Side-chain changes in a nanobody modelled against a LOG family protein

The target is a LOG family protein from the TACK group.

Target sequence: MPGFSLWVVSVLHIGVAAHSSGSDAERAWRFVSALPGGVRVLLGGYWGVMRDVAEAARRRGLTVVFFLPVDPPAEVPDDELFVRVDTGLDLRGRSVALVRSSDALAVLGGEVGTVVEAFLAYSYGKPVAVLRGTGLSSDALERAFPRGFDGRGSAPVVYVDTPEELAARVVELAASRRGRR

Starting nanobody (VHH), numbered sequentially along the chain: EVQLLESGGGLVQPGGSLRLSCAASGRISDNYVMGWFRQAPGKGREFVATILWSLPFAYYGDSVKGRFTISRDNSKNTAYLQMNSLRAEDTAVYYCAAKDVLSGSPGDPGAYAYWGQGTQVTVSS

Backbone model:
Amino acid sequence: MPGFSLWVVSVLHIGVAAHSSGSDAERAWRFVSALPGGVRVLLGGYWGVMRDVAEAARRRGLTVVFFLPVDPPAEVPDDELFVRVDTGLDLRGRSVALVRSSDALAVLGGEVGTVVEAFLAYSYGKPVAVLRGTGLSSDALERAFPRGFDGRGSAPVVYVDTPEELAARVVELAASRRGRR
Amino acid sequence: EVQLLESGGGLVQPGGSLRLSCAASGRISDNYVMGWFRQAPGKGREFVATILWSLPFAYYGDSVKGRFTISRDNSKNTAYLQMNSLRAEDTAVYYCAAKDVLSGSPGDPGAYAYWGQGTQVTVSS
């Protein structure tokens, strides 16, 4: 009987916290284009900069998993790469589901909802990588928490200058966490 | 304590190939990143490539992307750099290095705690 190989690949789940309004297709593309092949991108919806991230991921052939709230009602384009999860939760509860499903969180820039997701990720032991210089409220994270979010050290928190560094660091940290579990 | 030893350098013609090896003598944990840097005369250390030890995700400097491939064999405690389509500007001393995932960016030489002695690569006709 010929040998039979079962190929097992560890698939990383990269959560992305992005601005829920506006657009930044260049930042999204720079981040997503620097991700390795075969990772999955986890998002809270298909609007704002999250939509730009989803479209960049589709261009790269990466699976996107959307954790959708009941309010606002959300639509996602019909695409074989786009996986819809109707969480049945409000915006805050949806963010818990997103974060808990992630191996690490990349903060691409955003306002208070993005900051909440960073704190949730840390609280659940999920590494957090934060992009600087966005001009958004998430920039305050480093000023307030230069050495991690509190004294417990529940997860690594790192700050980076470019979307490409954000991708490299979030993947390193996600892979390290998977190795530990 | 990790000790790193590079090998495989030498003289090669433009367009040629070389494969560098970096043997580690201590335990490399799953939280380590292995990297290659290079230093031409009168210049600082330039990031070449890096690979996570736990999973084979690799990153490359812009000047080598598409031409160089980093890999690792955990059973031999060794990292490799396959260098193809070599050019004169690839002439440098190549250093293997290792860092903990938490210590800093993979492209920053200051993030790396362990360094090999270096191996010379010369691309000349």
């Amino acid at each position: 009987m010929p040998g039979f190989s079962l190929w097992v690949v560890s698939v990383l789940h990269i959560g992305v916290a992005a601005h829920s309004s506006g657009s930044d297709a260049e930042r999204a593309w720079r981040f997503v284009s620097a991700l390795p092949g075969g990772v999955r991108v986890l998002l809270g919806g298909y609007w704002g900069v999250m939509r730009d991230v989803a479209e960049a991921a589709r261009r790269r052939g990466l699976t996107v998993v959307f954790f959708l709230p009941v309010d606002p009602p959300a639509e996602v384009p019909d695409d074989e790469l786009f996986v819809r999860v109707d969480t049945g939760l409000d915006l805050r509860g949806r963010s818990v589901a997103l974060v808990r499903s992630s191996d690490a969180l990349a903060v691409l820039g955003g306002e208070v909802g993005t900051v909440v997701e960073a704190f949730l990720a840390y609280s659940y032991g999920k590494p957090v990588a934060v992009l600087r210089g966005t001009g958004l409220s998430s920039d305050a994270l480093e000023r307030a928490f230069p050495r991690g979010f509190d004294g417990r050290g529940s997860a690594p928190v790192v700050y980076v200058d470019t979307p490409e560094e954000l991708a490299a660091r979030v993947v390193e940290l996600a892979a390290s966490r998977r190795g530990r579990r | 304590e990790v000790q790193l030893l590079e090998s495989g350098g030498g003289l090669v013609q433009p367009g040629g190939s070389l494969r560098l090896s970096c043997a580690a003598s201590g335990r490399i944990s799953d939280n380590y990143v292995m990297g290659w840097f290079r230093q031409a005369p009168g210049k600082g250390r330039e990031f070449v490539a890096t690979i996570l030890w736990s999973l084979p995700f690799a990153y490359y400097g812009d000047s080598v992307k598409g031409r160089f491939t980093i890999s690792r064999d955990n059973s031999k405690n060794t990292a490799y750099l396959q260098m193809n389509s070599l050019r004169a500007e690839d002439t440098a001393v190549y250093y293997c290095a290792a860092k903990d995932v938490l210590s800093g960016s993979p492209g920053d030489p200051g993030a790396y705690a362990y360094w090999g002695q270096g191996t010379q690569v010369t691309v000349s006709s």

All structures and binding effects described here come from prediction, and none was measured.

Design 1. Leu55Ile, in the nanobody's CDR2, improved predicted binding over the starting design and became the running best. The starting nanobody could not be placed reliably on the target, whereas this one could, with Ile55 just grazing the target's loop residue Leu12. Isoleucine is as hydrophobic as leucine but branches closer to the backbone. So faint a contact hardly explains the gain, and an effect on the shape of CDR2 is possible.

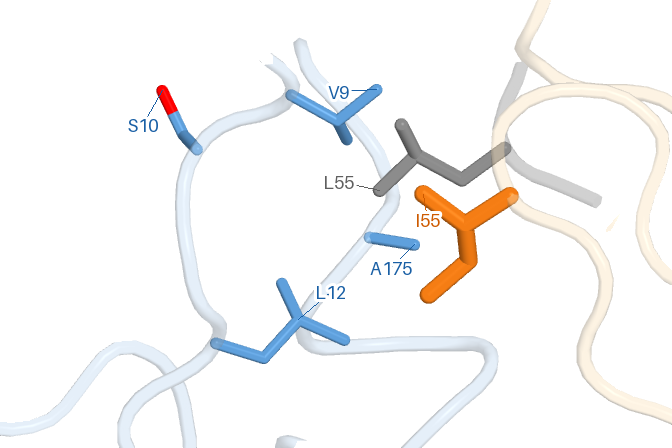
Leu55Ile near target Val9, Ser10, Leu12 and Ala175, with the old side chain in gray, the new one in orange and target residues in blue. Only one of the repeated predictions is pictured each time, with dashes for its possible hydrogen bonds; the text counts only contacts that most of the models share.

Design 2. With Gly104Ser in CDR3, predicted binding was reduced, and the change was dropped. Gly104 had lightly touched Arg169 on a target helix, but the serine version had no dependable binding mode. Glycine permits backbone angles and close approaches that other residues find difficult, and the loop may have needed that freedom here.

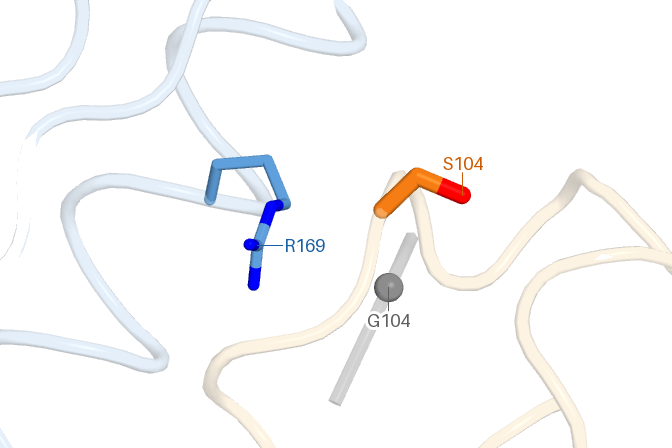
Gly104Ser beside target Arg169.

Design 3. Tyr59Trp/Ser103Thr, in CDR2 and CDR3 respectively, left predicted binding essentially unchanged, so neither change was kept. Tyr59 had rested against the target's Glu164 and Ala168, while the larger tryptophan retained only Ala168. Thr103 made the same backbone hydrogen bond to target Arg169 as serine had, and the nanobody's Val101 gained contact with target Ser176. Both changes may have been tolerated, or their effects may have cancelled.

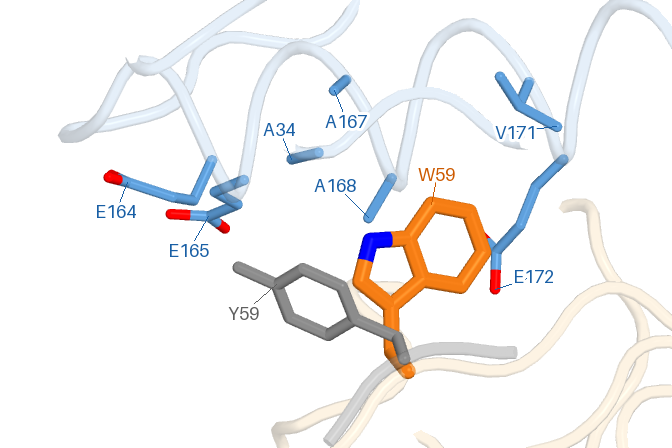
Tyr59Trp with target Ala34, Glu164, Glu165, Ala167, Ala168, Val171 and Glu172.

Design 4. Phe57Tyr/Ser105Gly, in CDR2 and CDR3, improved predicted binding, and both changes entered the running best. Tyr57 preserved phenylalanine's packing against the target's Pro36, Ala168 and Val171 and added a hydrogen bond to the backbone of target Ala34. Tyrosine suits such a spot, offering a ring to the nonpolar patch and a hydroxyl to its edge. Ser105 had brushed target Glu165 and Arg169, and glycine brushed only Arg169. The new bond is an attractive explanation, but the two changes cannot be credited separately.

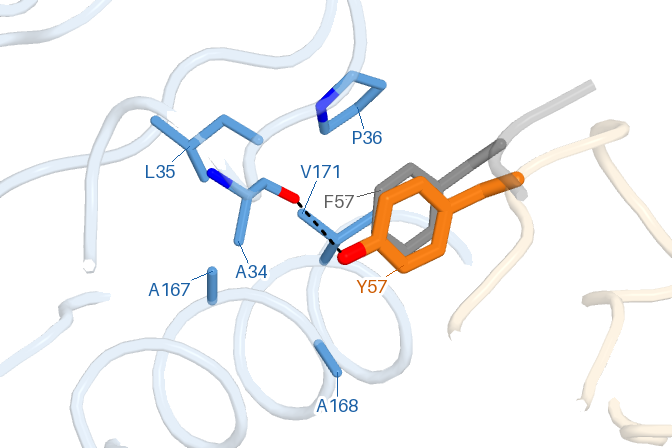
Phe57Tyr with target Ala34, Leu35, Pro36, Ala167, Ala168 and Val171.

Design 5. Predicted binding was reduced by Ile55Gln, which was not carried forward. Ile55 had made light contact with the target's Leu12 and Val171, and the longer, polar glutamine skimmed Ser10, Leu12, Ala175 and Arg178. The nanobody's Tyr57 lost its hydrogen bond to target Ala34 and its packing on Ala168. New contacts appeared between nanobody Tyr57, Tyr59 and Pro106 and target Leu12, Val171 and Ala168, respectively. This suggests that the interface shifted to a less favorable seating.

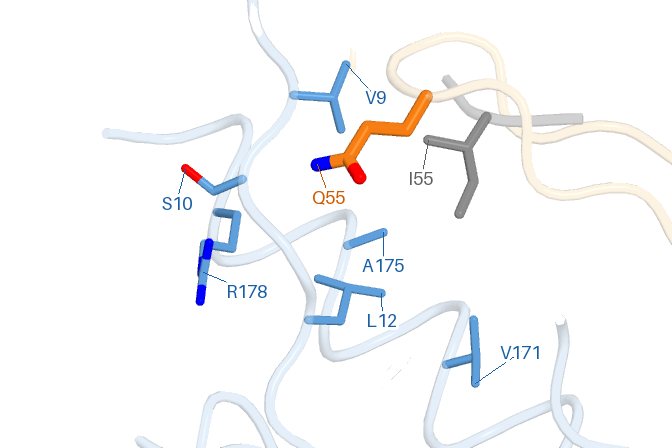
Ile55Gln with target Val9, Ser10, Leu12, Val171, Ala175 and Arg178.

Design 6. Tyr59Thr reduced predicted binding, so the running best kept its tyrosine. That ring had lain against Glu164 and Ala168 on the target helix, while threonine made no consistent contact with the target. It was probably too short to reach. Given that tryptophan had retained some packing in design 3, this position seemed to call for a large side chain.

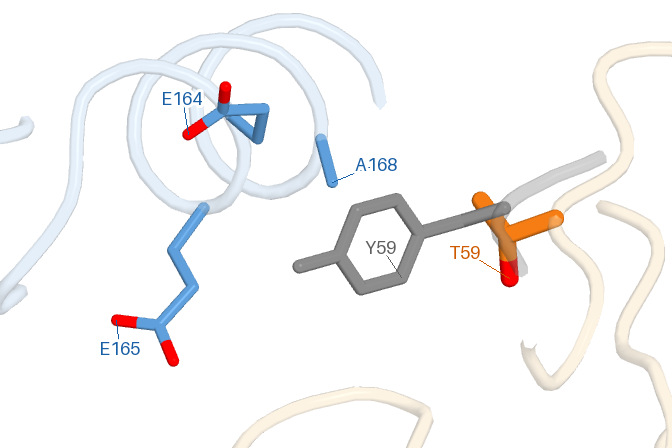
Tyr59Thr opposite target Glu164, Glu165 and Ala168.

Design 7. Ile55Leu/Leu102Met sharply reduced predicted binding and was discarded. In the running best, Ile55 grazed the target's Leu12 and Val171, and Leu102 in CDR3 packed against the target's loop residue Pro156. The variant could not be positioned with confidence, although both replacements were hydrophobic and similar in size to the originals. The return to leucine at 55 echoed the starting design, but the more flexible methionine may also have contributed.

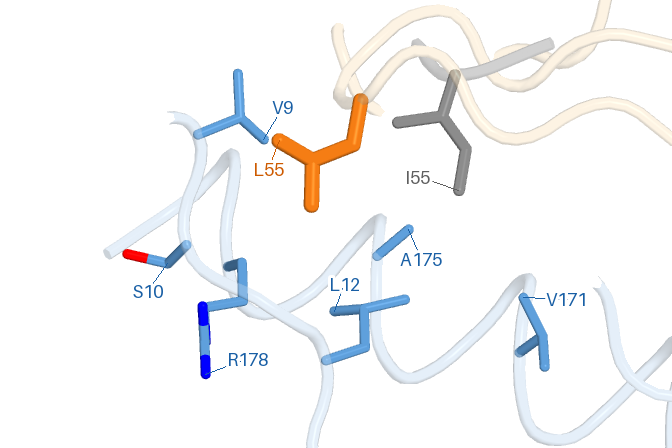
Ile55Leu near target Val9, Ser10, Leu12, Val171, Ala175 and Arg178.

Design 8. For Tyr57Val, predicted binding was reduced, and the running best stood. Valine still reached the target's Pro36 but gave up Ala168, Val171 and the hydrogen bond to Ala34. The nanobody's Ile55 packed more closely on target Leu12, while its Val33 lost contact with target Glu172. A small hydrophobic group apparently could not span the patch that the aromatic ring had covered.

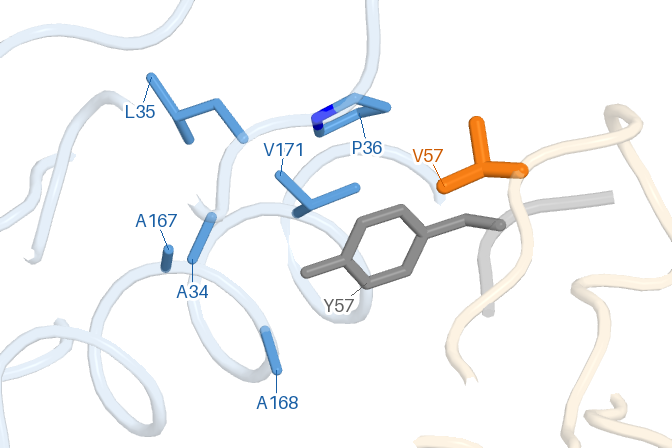
Tyr57Val with target Ala34, Leu35, Pro36, Ala167, Ala168 and Val171.

Design 9. Gly104Ser/Gly105Tyr greatly reduced predicted binding, and both glycines stayed. In the running best, Gly104 formed a backbone hydrogen bond to the target's Arg169, and Gly105 lightly touched the same residue. No reliable complex emerged once they were replaced. Added side chains could crowd this close approach or alter the turn of CDR3. Serine at 104 had already been unfavorable alone, so the tyrosine's share of the loss was unclear.

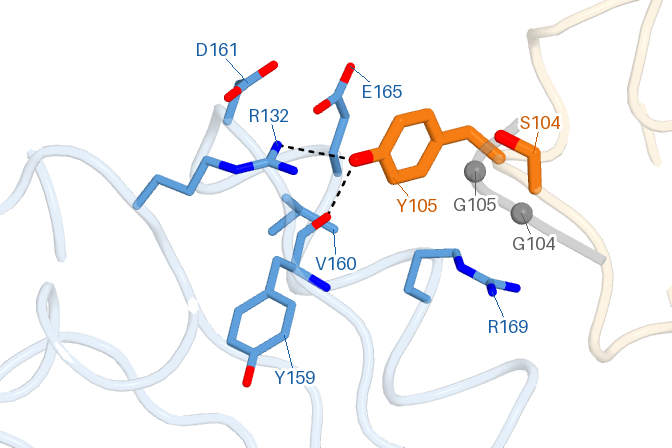
Gly104Ser/Gly105Tyr with target Arg132, Tyr159, Val160, Asp161, Glu165 and Arg169.

Design 10. Asn31Tyr, in CDR1, reduced predicted binding and was set aside. Asparagine had only just reached the target's Ser176. Tyrosine packed against Ser176, Gly179 and Arg180 and hydrogen-bonded to the backbone of the last two, so the contacts did not explain the result. Those two residues lie at the very end of the target chain, which may be too mobile to reward extra interactions.

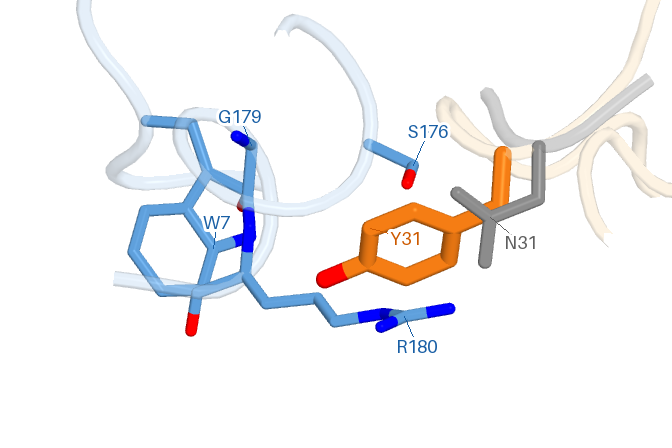
Asn31Tyr with target Trp7, Ser176, Gly179 and Arg180.

Design 11. Asn31Asp/Val33Pro, both in CDR1, left predicted binding much reduced, and neither was retained. Asn31 had grazed the target's Ser176 and Val33 had packed on its Glu172, but the variant lacked a convincing placement. Aspartate brought a negative charge toward the region of that glutamate, while proline removed a backbone NH and restricted the chain. Either could have been responsible.

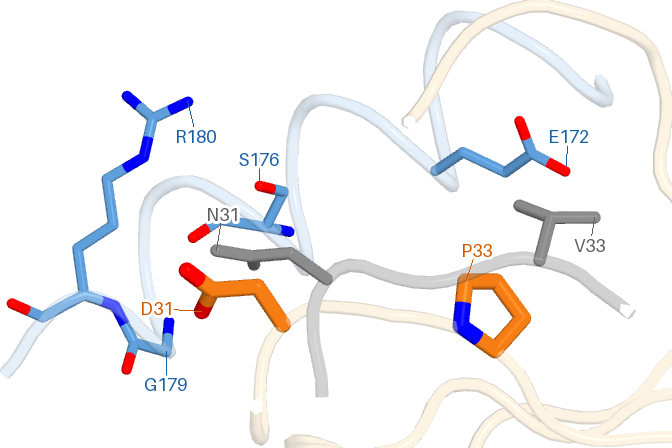
Asn31Asp/Val33Pro with target Glu172, Ser176, Gly179 and Arg180.

Design 12. Gly105Ala reduced predicted binding, leaving the running best as it was. Alanine lightly touched the target's Glu165 as well as Arg169, much as the original serine had, whereas glycine touched only Arg169. Since one methyl group was enough to matter, position 105 probably benefited from glycine's flexibility or lack of bulk. That also made Ser105Gly a plausible contributor in design 4.

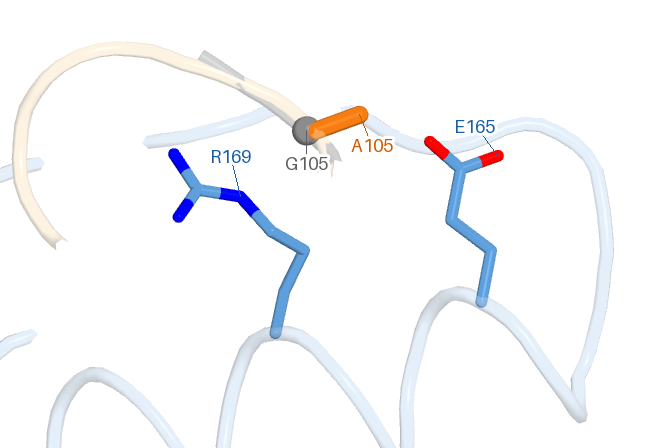
Gly105Ala beside target Glu165 and Arg169.

Design 13. Predicted binding was strongly reduced with Tyr57Phe/Gly105Ile, and the pair was dropped. Phenylalanine lacked the hydroxyl available for bonding to the target's Ala34, and isoleucine put a branched side chain where glycine had sat next to target Arg169. The complex could no longer be modelled confidently. Phe57 had been compatible with a bound model in design 1, which cast suspicion on Ile105, though the effects were not separated.

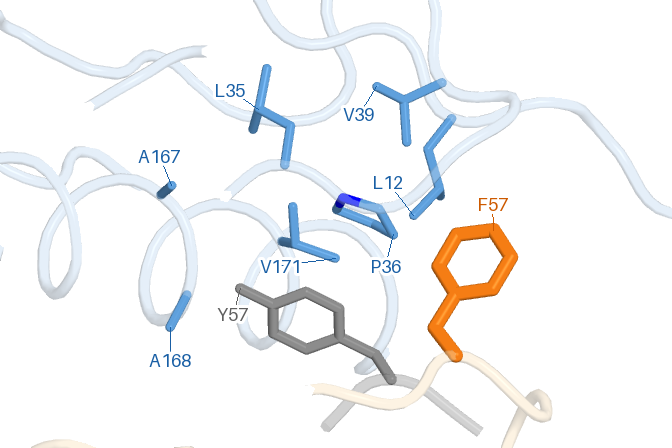
Tyr57Phe with target Leu12, Leu35, Pro36, Val39, Ala167, Ala168 and Val171.

Design 14. Pro106Asp, in CDR3, reduced predicted binding by a wide margin and was not kept. Proline had packed against the target's Arg169. An aspartate might be expected to pair with that arginine, yet no trustworthy bound arrangement was found. Proline's ring may have supplied both a packing surface and a constraint on the loop, and the target's nearby Glu172 could have repelled an acid.

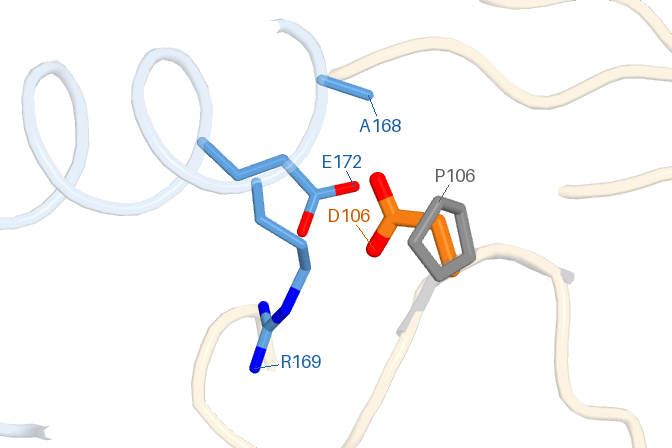
Pro106Asp laid onto the earlier design's pose, with target Ala168, Arg169 and Glu172.

Design 15. Lys99Arg, in CDR3, greatly improved predicted binding and became the running best. Like lysine, arginine formed a salt bridge with the target's Glu172 while sitting near the similarly charged target Arg169. The nanobody's Tyr59 also gained packing on target Glu165. These largely unchanged contacts did not account for the size of the gain. Arginine's flat guanidinium group can donate two hydrogen bonds to one carboxylate and spreads its charge more widely, which may have suited this mixed-charge site.

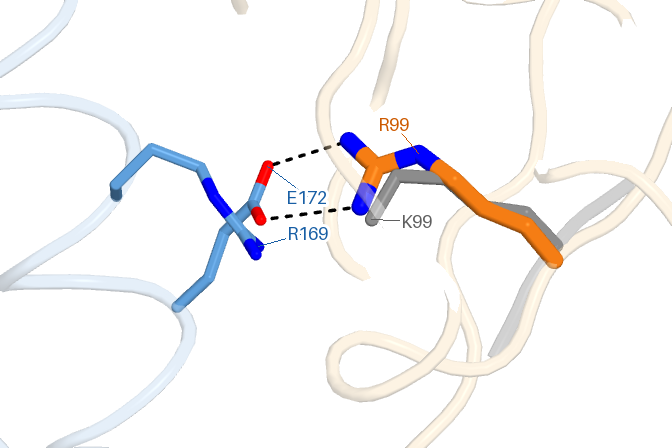
Lys99Arg with target Arg169 and Glu172.

Design 16. With Ile55Val, predicted binding was greatly reduced, so isoleucine remained. In place of light contacts with the target's Leu12 and Val171, valine packed on target Trp7. The nanobody's Asn31 gained a hydrogen bond to target Ser176, but its Val33 lost target Glu172, suggesting that the nanobody had shifted. Valine shares isoleucine's branching and leucine shares its size, so position 55 may have needed both features together.

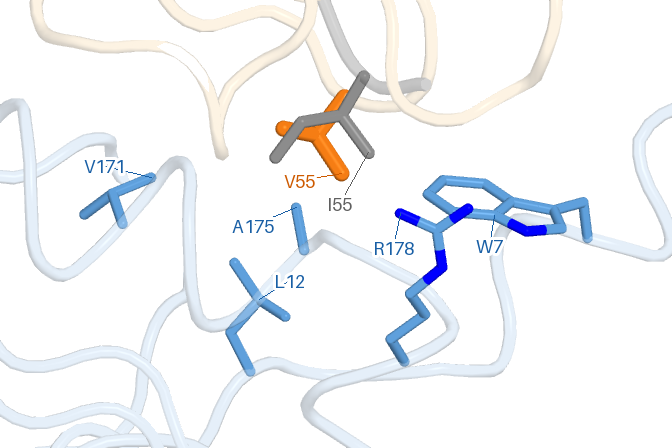
Ile55Val with target Trp7, Leu12, Val171, Ala175 and Arg178.

Design 17. Val33Tyr markedly reduced predicted binding and was discarded. Valine had packed against the target's Glu172, the salt-bridge partner of the nanobody's Arg99, and the tyrosine variant gave no credible docked structure. The ring was probably too large for this spot against the helix and may have disturbed the charge pair.

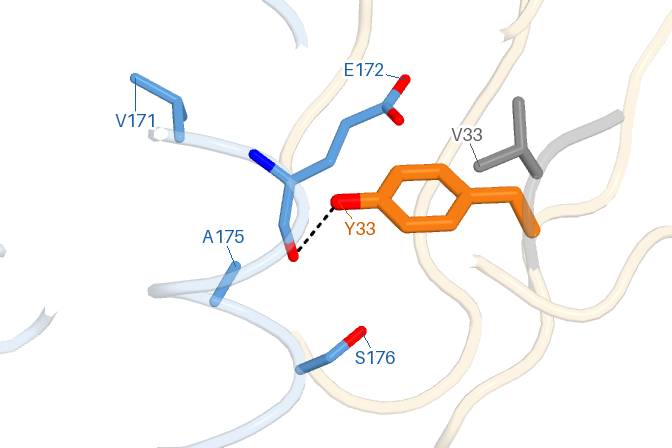
Val33Tyr with target Val171, Glu172, Ala175 and Ser176.

Design 18. Tyr57Arg/Val101Thr, in CDR2 and CDR3, greatly reduced predicted binding, and the running best was retained. Tyr57 had packed on the target's Pro36, Ala168 and Val171 and hydrogen-bonded to the backbones of Ala34 and Ala168. Val101 had packed on target Glu172 and made a backbone hydrogen bond to target Arg169. The variant's placement was uncertain. Arginine brought charge to a nonpolar patch and threonine swapped a packing methyl for a hydroxyl, so either or both could have hurt.

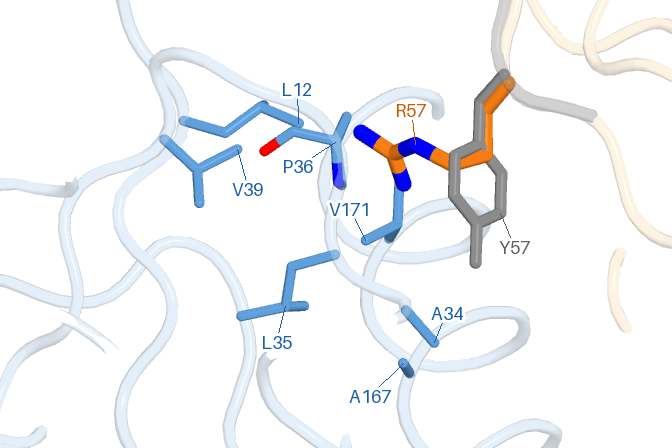
Tyr57Arg laid onto the earlier design's pose, with target Leu12, Ala34, Leu35, Pro36, Val39, Ala167 and Val171.

The best design overall was design 15, which carried Leu55Ile/Phe57Tyr/Lys99Arg/Ser105Gly. Its predicted binding was greatly improved over the start, although its interface was modelled with only moderate confidence.

Final sequence: EVQLLESGGGLVQPGGSLRLSCAASGRISDNYVMGWFRQAPGKGREFVATILWSIPYAYYGDSVKGRFTISRDNSKNTAYLQMNSLRAEDTAVYYCAARDVLSGGPGDPGAYAYWGQGTQVTVSS

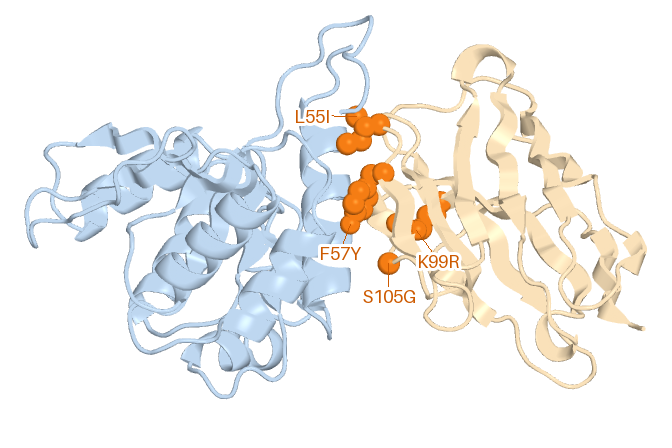
The whole final complex, with the target in pale blue, the nanobody in pale orange and the side chains that differ from the start as orange spheres.

The predictions favor a binder that lies along the target helix from Glu164 to Ser176 and meets its charged center with an arginine at position 99, paired with target Glu172. The nanobody's Val33, Leu52 and Val101 pack around that glutamate, and a compact side chain is preferred at 33. The target's Arg169 is engaged through backbone hydrogen bonds from nanobody positions 101 and 104, with glycines favored at 104 and 105 and proline at 106. The nanobody's Leu102 adds a hydrophobic contact with target Pro156.

In CDR2, the models favor tyrosine at 57, where it covers the target's Pro36, Ala168 and Val171 and bonds to nearby backbone. They also favor a large aromatic at 59, against target Glu164, Glu165 and Ala168, and specifically isoleucine at 55, despite its faint contacts. They argue against shrinking those aromatics, adding side chains at the two CDR3 glycines, placing an acid at 106, or putting a bulky ring at 31 or 33, even when it makes additional contacts with the target's tail.